The target is the archaeal large ribosomal subunit protein uL23. The site spans a set of strands, the neighbouring loops and parts of helices, and mixes small side chains with many lysines and arginines.

Target sequence: MEKKARPASVWGAKKSAGRAAGRAETSSSFDPYAVLKAPLSTEKSIRQIEFENKLVFAVDRSATKRDVKRAVEQLFKVKVAAVNIQNAFQGTKRAYVRLASGSLASDVSADLGLI

The starting binder is an antibody Fv: VH: QVQLVQSGAEVKKPGSSVKVSCKASGYTDFDNLIHWVRQAPGQGLEWIGYIDIEFGTAEYNQKFKDKATITADESTNTAYMELSSLRSEDTAVYYCAREYYGFSYWGQGTLVTVSS VL: DIQMTQSPSTLSASVGDRVTITCSASSSVKVLHWYQQKPGKAPKLLIYTASNLQSGVPARFSGSGSGTEFTLTISSLQPDDFATYYCHQESLDSATFGQGTKVEVK

The two are predicted to dock like this:
């Protein structure tokens, strides 16, 4: 059983605030939090933030590369240069999201409390 | 090894259009964005816009939104930029560039000359 | 739009000189790159994100700065370094180049 109290609290707060803002605006057919389930902060993903300008998310099993790009760009106001999808053990899906050079993964990660 | 090869020089009359190609080869896993930059004779560099070659989605500098149309063909790994309603001030070298920590890979440039 | 102003516009220098080129932004910039361009050639990336040396670029090139002020330094100018240098900011909605600095032989 994993313990995720600290990252989940920051992510949970942003998720709650984002969904409230979306409901205050007119209806939207796209919910980025249905796509992005949680940011990952493993040793490998931290190195990818620093050296590859990449973020790693657990994503919905039905999420496509296009869904992930759209969700990340909308939530973090960044531009995405590439998305790679990996099916992880126990049926979880991971997305590796490289940001365009005009956007810093370190800034996004700091906002999320990952670093 | 990333390489960008552009189509050859063009001479055009005012009011016509031109389509410049940029074929990308090499590693693409982390570099889906192709940018277009122009440089008028004796002048500096001016960013036009980019395209995500995988999804075909383009973004533009507002200055060029009514001048340039950027498209892509993922199957040939080629980006295109069409310039419409050409005027003499559109005479420039047009570069494509691939993003990987800044614009680290550039095409050789395509000279477009607009003269009556 | 963020305006980028380079100083000086032209610089006369000799081989062995320390050369400093500055780039000033009209508002704060987080991502700035430096390029070298020789006549008839495409620009070549030297420094990305203010201070990171691009692979294959000689160690005599360095970058520093943050916010609105950025500097490119060539510690000991070589014959191959006579060229035009551009700074380049990137943000979500724009990419802006400085007007360039020509480094020419004294």
């Amino acid at each position: 059983m994993e313990k995720k109290a600290r990252p989940a609290s920051v992510w949970g707060a942003k998720k709650s605030a984002g969904r409230a803002a979306g409901r205050a605006e007119t209806s939207s057919s796209f919910d980025p939090y249905a796509v992005l389930k949680a940011p990952l902060s493993t040793e490998k993903s931290i190195r990818q933030i620093e050296f590859e300008n990449k973020l790693v998310f657990a994503v919905d099993r039905s999420a496509t590369k296009r869904d992930v790009k759209r969700a990340v760009e909308q939530l973090f106001k960044v531009k995405v240069a590439a998305v790679n999808i990996q099916n992880a053990f126990q049926g979880t899906k991971r997305a590796y999201v490289r940001l365009a050079s005009g956007s810093l993964a370190s800034d996004v990660s700091a906002d999320l409390g990952l670093i | 090894q990333v390489q960008l090869v552009q189509s050859g020089a063009e001479v055009k009359k005012p009011g016509s259009s031109v389509k410049v190609s940029c074929k990308a080869s090499g590693y693409t896993d982390f570099d889906n964005l192709i940018h277009w930059v122009r440089q008028a004779p004796g002048q500096g560099l001016e960013w036009i816009g980019y395209i995500d070659i995988e999804f075909g989605t383009a973004e533009y500098n507002q200055k060029f939104k009514d001048k340039a149309t950027i498209t892509a063909d993922e199957s040939t790994n080629t980006a295109y930029m069409e310039l419409s309603s050409l005027r003499s001030e559109d005479t420039a070298v047009y570069y494509c560039a691939r993003e990987y920590y800044g614009f680290s890979y550039w095409g050789q440039g395509t000279l477009v000359t607009v003269s009556s | 739009d963020i305006q980028m102003t380079q100083s000086p516009s032209t610089l006369s220098a000799s081989v062995g000189d320390r050369v400093t080129i500055t780039c000033s932004a009209s508002s704060s910039v987080k991502v700035l790159h430096w390029y070298q361009q020789k006549p008839g050639k495409a620009p070549k990336l030297l420094i990305y994100t203010a201070s990171n040396l691009q692979s294959g670029v000689p160690a005599r090139f360095s970058g520093s700065g943050s916010g609105t002020e950025f500097t490119l330094t060539i510690s000991s100018l070589q014959p191959d370094d006579f060229a035009t240098y551009y700074c380049h900011q990137e943000s979500l909605d724009s990419a802006t180049f400085g007007q360039g600095t020509k480094v020419e032989v004294k």

Binder residues carry the prefix H: (heavy chain) or L: (light chain), while target residues have none. Numbering is sequential along each chain and follows no antibody scheme. All structures and binding effects here are computed predictions, not laboratory measurements.

## Candidate 1: H:Y50 and H:D52

Together, H:Y50→W and H:D52→L are predicted to impair binding severely. In the starting CDR-H2, H:Y50 rests against K79 and H:D52 forms a salt bridge with K69. The variant cannot be placed reliably on the target, so its contacts are unknown. Leucine removes a complementary charge and tryptophan adds bulk, and either could be responsible.

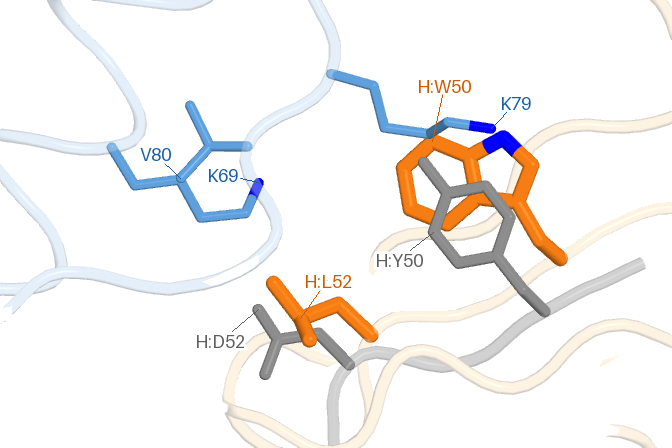
H:D52→L and H:Y50→W, with old side chains in gray, new ones in orange, and target residues K69, K79 and V80 in blue. Throughout, dashed lines are the polar contacts of just the one model drawn; the discussion ignores those that don't recur across predictions.

## Candidate 2: H:N32 and H:E99

With H:N32→D and H:E99→Q, the design ranks far lower than the start. H:N32 hydrogen-bonds to the backbone of A81, while H:E99 lies against A100 and S101 and hydrogen-bonds to the latter. No dependable complex emerges for the variant. Both substitutions preserve shape, which suggests that charge or hydrogen-bonding pattern matters at one or both positions.

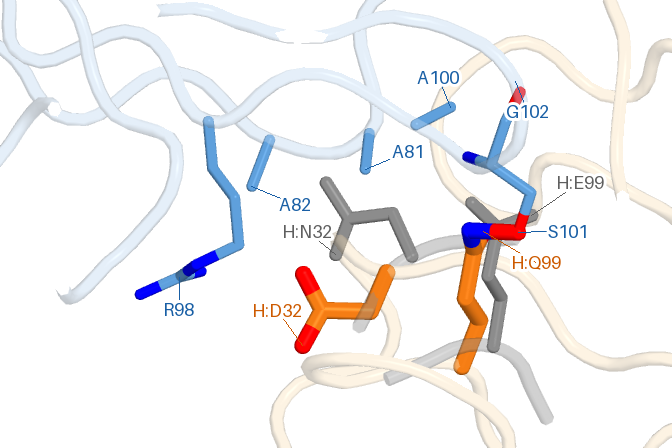
H:E99→Q and H:N32→D near A81, A82, A100 and S101.

## Candidate 3: H:I34 and L:L92

H:I34→M with L:L92→I is predicted to be harmless but brings no gain, so neither is kept. Position H:34 makes no lasting target contact with either side chain. In CDR-L3, isoleucine covers K77, V78 and K79 as leucine does, consistent with their similar size and hydrophobicity.

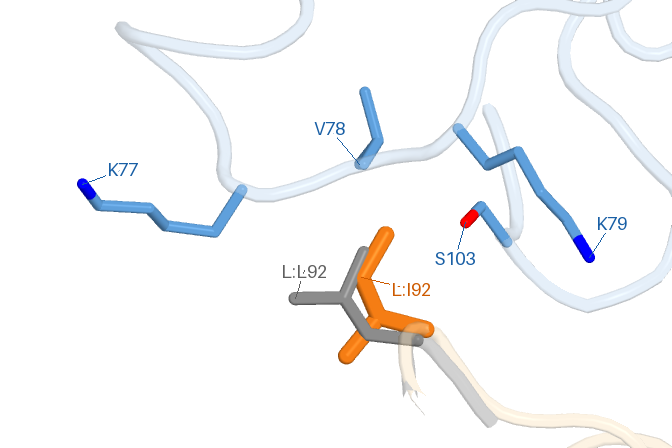
L:L92→I beside K77, V78 and K79.

## Candidate 4: H:E99

The single substitution H:E99→D is predicted to improve binding. This CDR-H3 residue keeps its contact with A100 and its hydrogen bonds to the backbone and side chain of S101. It stops packing against S101, and L:E90 starts to. Aspartate is one methylene shorter, so it may let the target loop settle more comfortably between the two chains. This becomes the best design so far.

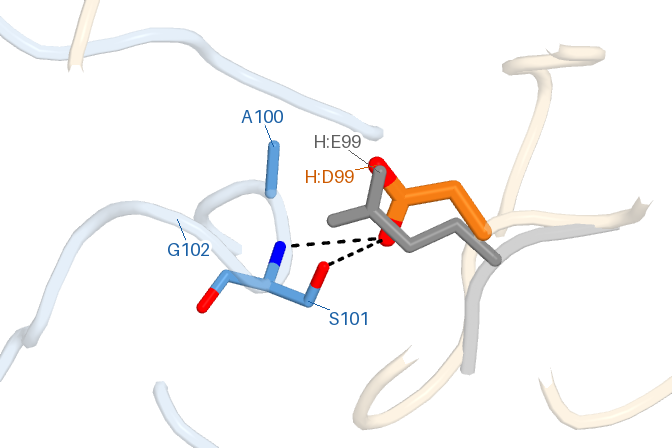
H:E99→D beside A100, S101 and G102.

## Candidate 5: H:L33 and L:E90

Combining H:L33→V with L:E90→Q is expected to reduce affinity sharply. H:L33 sits against A81, and L:E90 hydrogen-bonds to S101 while touching S101 and G102. The new binding arrangement is uncertain. Valine may fall short of A81, or neutral glutamine may suit the serine less well.

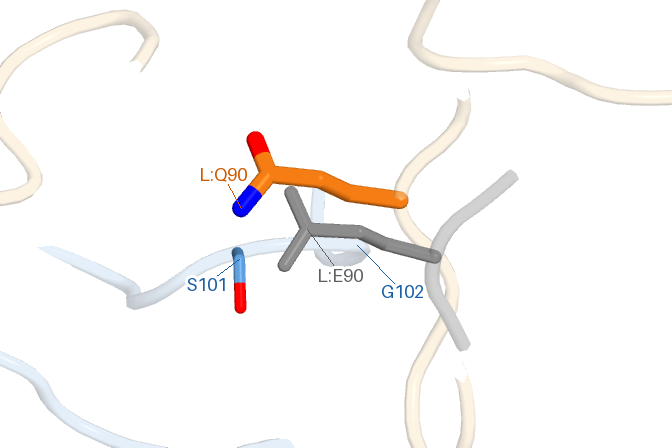
L:E90→Q next to S101 and G102.

## Candidate 6: H:N32 and H:L33

H:N32→F plus H:L33→R is predicted to be highly damaging. Both original CDR-H1 residues meet A81, the first through a backbone-to-backbone hydrogen bond and the second through packing. No trustworthy placement is found for the variant. Two larger side chains, one of them charged, plausibly prevent the close approach that backbone pairing requires.

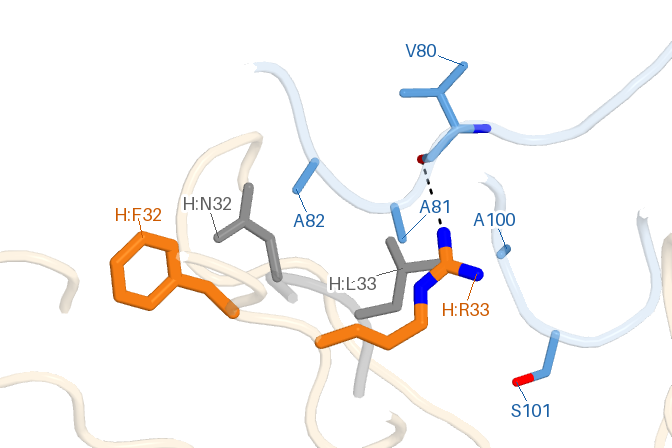
H:L33→R and H:N32→F near V80, A81 and A82.

## Candidate 7: H:L33

On its own, H:L33→F ranks far lower than the best design so far. Leucine's fit against A81 gives way to a complex too uncertain to read. Phenylalanine is also hydrophobic, so the likely problem is the size and shape of its rigid ring.

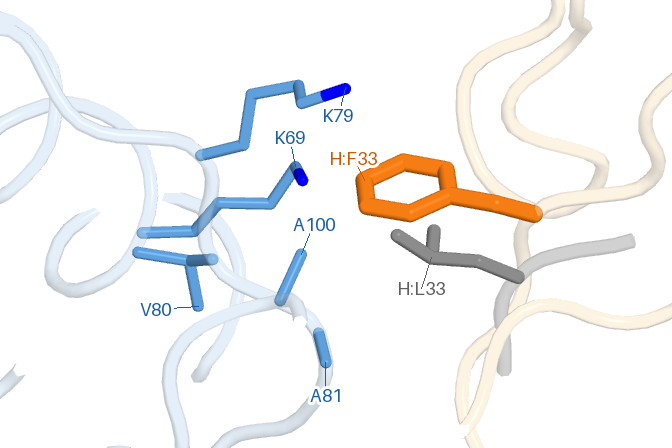
H:L33→F with K79, V80, A81 and A100.

## Candidate 8: H:D99 and L:E90

The pair H:D99→L and L:E90→Y is predicted to be harmful. Leucine only grazes S101, and tyrosine lies across A100, S101 and G102, so both positions lose their hydrogen bonds to the serine. Elsewhere, H:Y100 gains hydrogen bonds to N53 and the backbone of target L99, but H:D31 loses its salt bridge to R98 and H:Y101 its bonds to the F51 and E52 backbones. The new contacts apparently do not repay these losses.

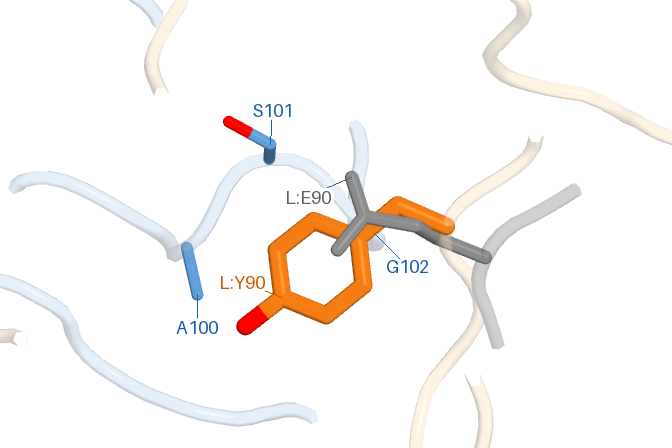
L:E90→Y beside A100, S101 and G102.

## Candidate 9: H:F55 and H:E59

H:F55→I with H:E59→D is expected to reduce affinity. Isoleucine retains the ring's contacts with K65, R66 and K69, and its backbone adds a hydrogen bond to R66. H:E59 forms a salt bridge with K79 in the best design so far, which the shorter aspartate loses. That loss is a plausible cause, although removing the aromatic ring may also contribute.

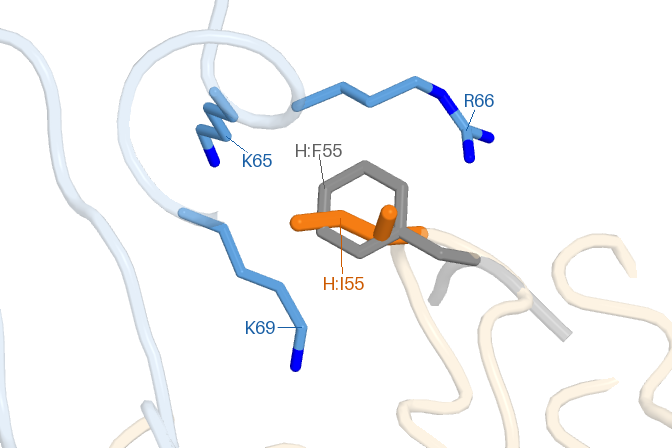
H:F55→I among K65, R66 and K69.

## Candidate 10: L:K30 and L:L92

A design carrying L:K30→V and L:L92→I ranks far lower. Beforehand, L:K30 forms a salt bridge with D107 and L:L92 covers K77 to K79; afterwards, the binder has no well-defined position. Because the isoleucine is tolerated in candidate 3, suspicion falls on the loss of the lysine.

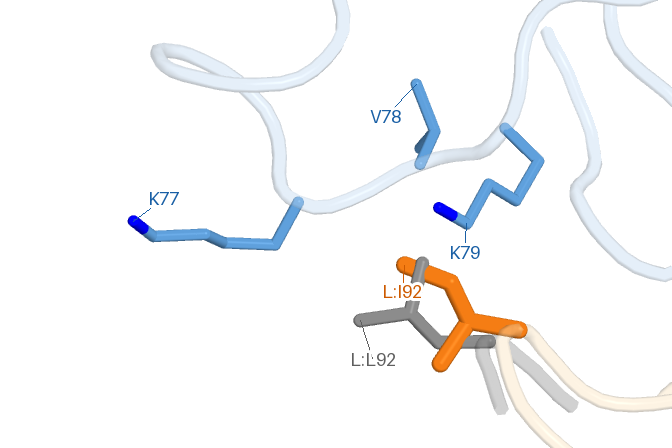
L:L92→I alongside K77, V78 and K79.

## Candidate 11: L:K30

L:K30→L alone is predicted to impair binding greatly. The resulting complex is again unreliable, and an uncharged leucine cannot replace the salt bridge to D107. This isolates the position and supports the inference that its charge pair helps anchor CDR-L1.

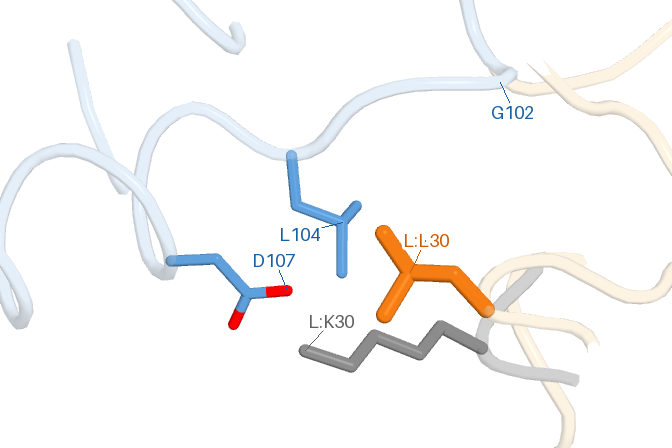
L:K30→L near G102, L104 and D107.

## Candidate 12: H:D99 and L:E90 again

Making H:D99→E and L:E90→I is predicted to be damaging. The restored glutamate makes its original contacts with A100 and S101. Isoleucine still touches S101 and G102, but its side chain cannot hydrogen-bond. Reversing candidate 4 could itself explain the decline, so the cost of that missing bond remains unclear.

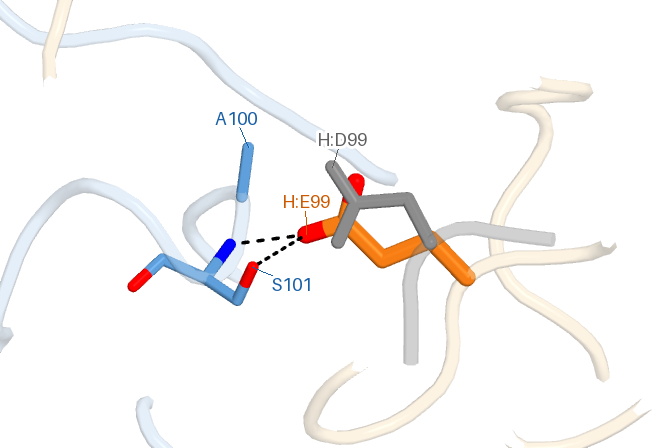
H:D99→E next to A100 and S101.

## Candidate 13: H:T57 and H:Y101

H:T57→E together with H:Y101→A is expected to enhance affinity. Threonine only brushes R66 and K69, whereas the longer, negatively charged glutamate forms a salt bridge with R66. Alanine gives up the tyrosine's packing against E52 and its hydrogen bonds to the F51 and E52 backbones, and makes only faint contact with R98 and S101. The new charge pair is an appealing explanation, but neither substitution is tested alone. Both are carried forward.

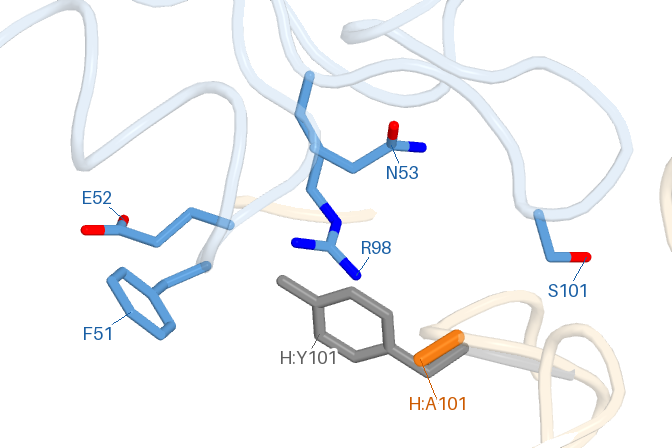
H:Y101→A with F51, E52, R98 and S101.

## Candidate 14: H:D31 and H:Y50

Adding H:D31→N and H:Y50→A is predicted to be advantageous. H:D31 packs against R98 and forms a salt bridge with it, while asparagine merely skims A81 and A82. Alanine loses the tyrosine's contact with K79, and H:D99 gains packing against S101. These contacts, mostly losses, do not readily explain the improvement. Both substitutions join the best design so far.

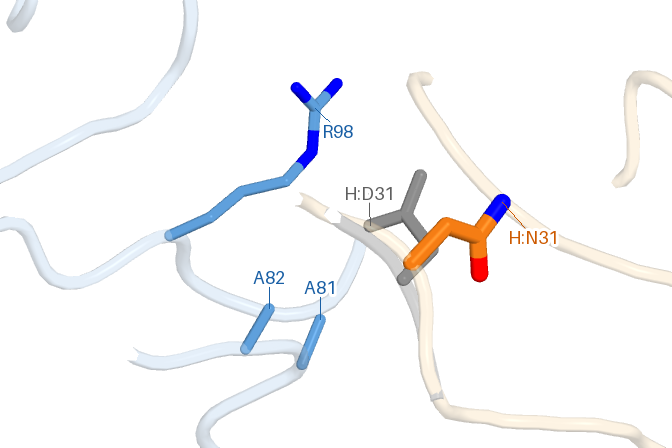
H:D31→N near A81, A82 and R98.

## Candidate 15: L:A95

L:A95→S is predicted to be tolerated, leaving the ranking about the same, and is not kept. Neither side chain engages the target consistently, so the added hydroxyl presumably has little to act on.

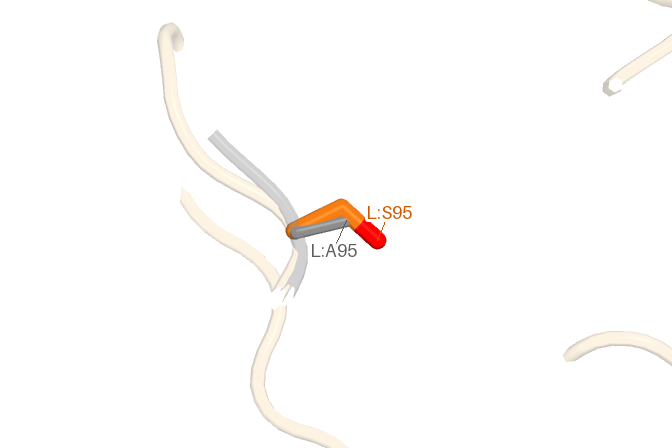
L:A95→S, with no target residue close enough to be drawn.

## Candidate 16: H:L33 and H:F55

H:L33→P with H:F55→L is predicted to be very harmful. H:L33 now touches both A81 and A100, and H:F55 lies against K65, R66 and K69. The variant yields no credible bound structure. Proline may distort CDR-H1 beside the backbone bond of H:N32, and leucine at H:55 offers less surface than the ring it replaces.

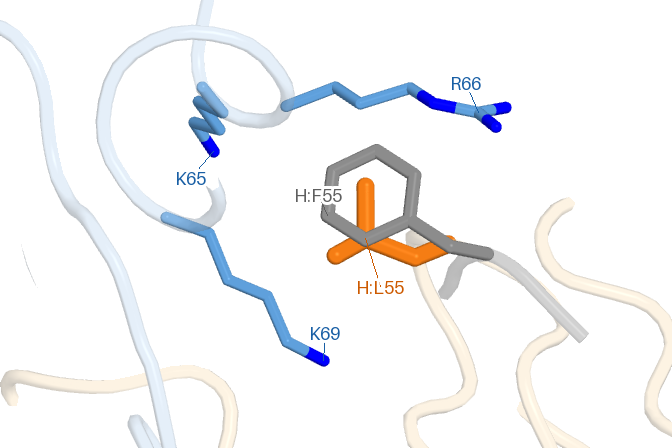
H:F55→L among K65, R66 and K69.

## The resulting design

The overall best is candidate 14, which carries H:D31→N, H:Y50→A, H:T57→E, H:E99→D and H:Y101→A. It ranks far higher than the start, and its interface is predicted with moderate confidence.

Final sequence: VH: QVQLVQSGAEVKKPGSSVKVSCKASGYTDFNNLIHWVRQAPGQGLEWIGAIDIEFGEAEYNQKFKDKATITADESTNTAYMELSSLRSEDTAVYYCARDYAGFSYWGQGTLVTVSS VL: DIQMTQSPSTLSASVGDRVTITCSASSSVKVLHWYQQKPGKAPKLLIYTASNLQSGVPARFSGSGSGTEFTLTISSLQPDDFATYYCHQESLDSATFGQGTKVEVK

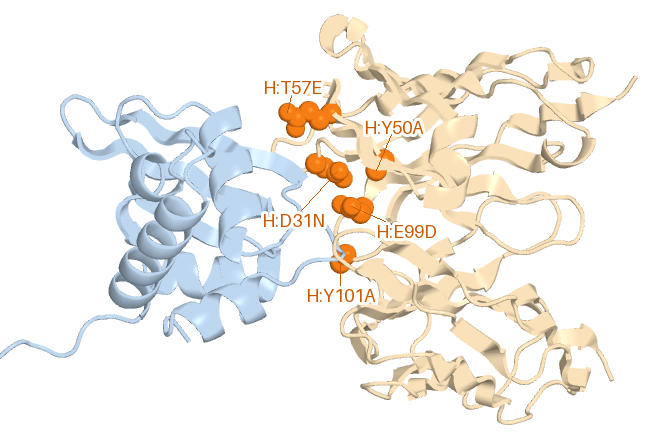
The whole final complex, with the target in pale blue, the binder in pale orange, and side chains that differ from the start as orange spheres.

## What this target wants from a binder

The predictions favor an acidic CDR-H2 facing the basic helix. H:D52 pairs with K69, H:E54 with K65, and H:E57 with R66 and K69, while the aromatic H:F55 lies against all three target residues. On the light chain, they favor a positive charge at L:30, opposite D107.

Around S101, the preferred combination is a short acid at H:99 and a hydrogen-bonding glutamate at L:90. At A81, it is leucine at H:33 beside the backbone bond of H:N32. Further packing comes from H:F30 and H:Y100 at R98 and from L:V31 at G102 and L104, none of which is varied, and from leucine or isoleucine at L:92. The tyrosines at H:50 and H:101 and the acid at H:31 appear dispensable in the combinations tried.

The predictions argue against replacing H:L33, making L:30 hydrophobic, or trading the acids around S101 for bulkier, uncharged side chains. Candidates that alter H:N32, H:D52, H:F55, H:E59 or L:E90 also rank lower, but each includes a second substitution, so those warnings are less certain.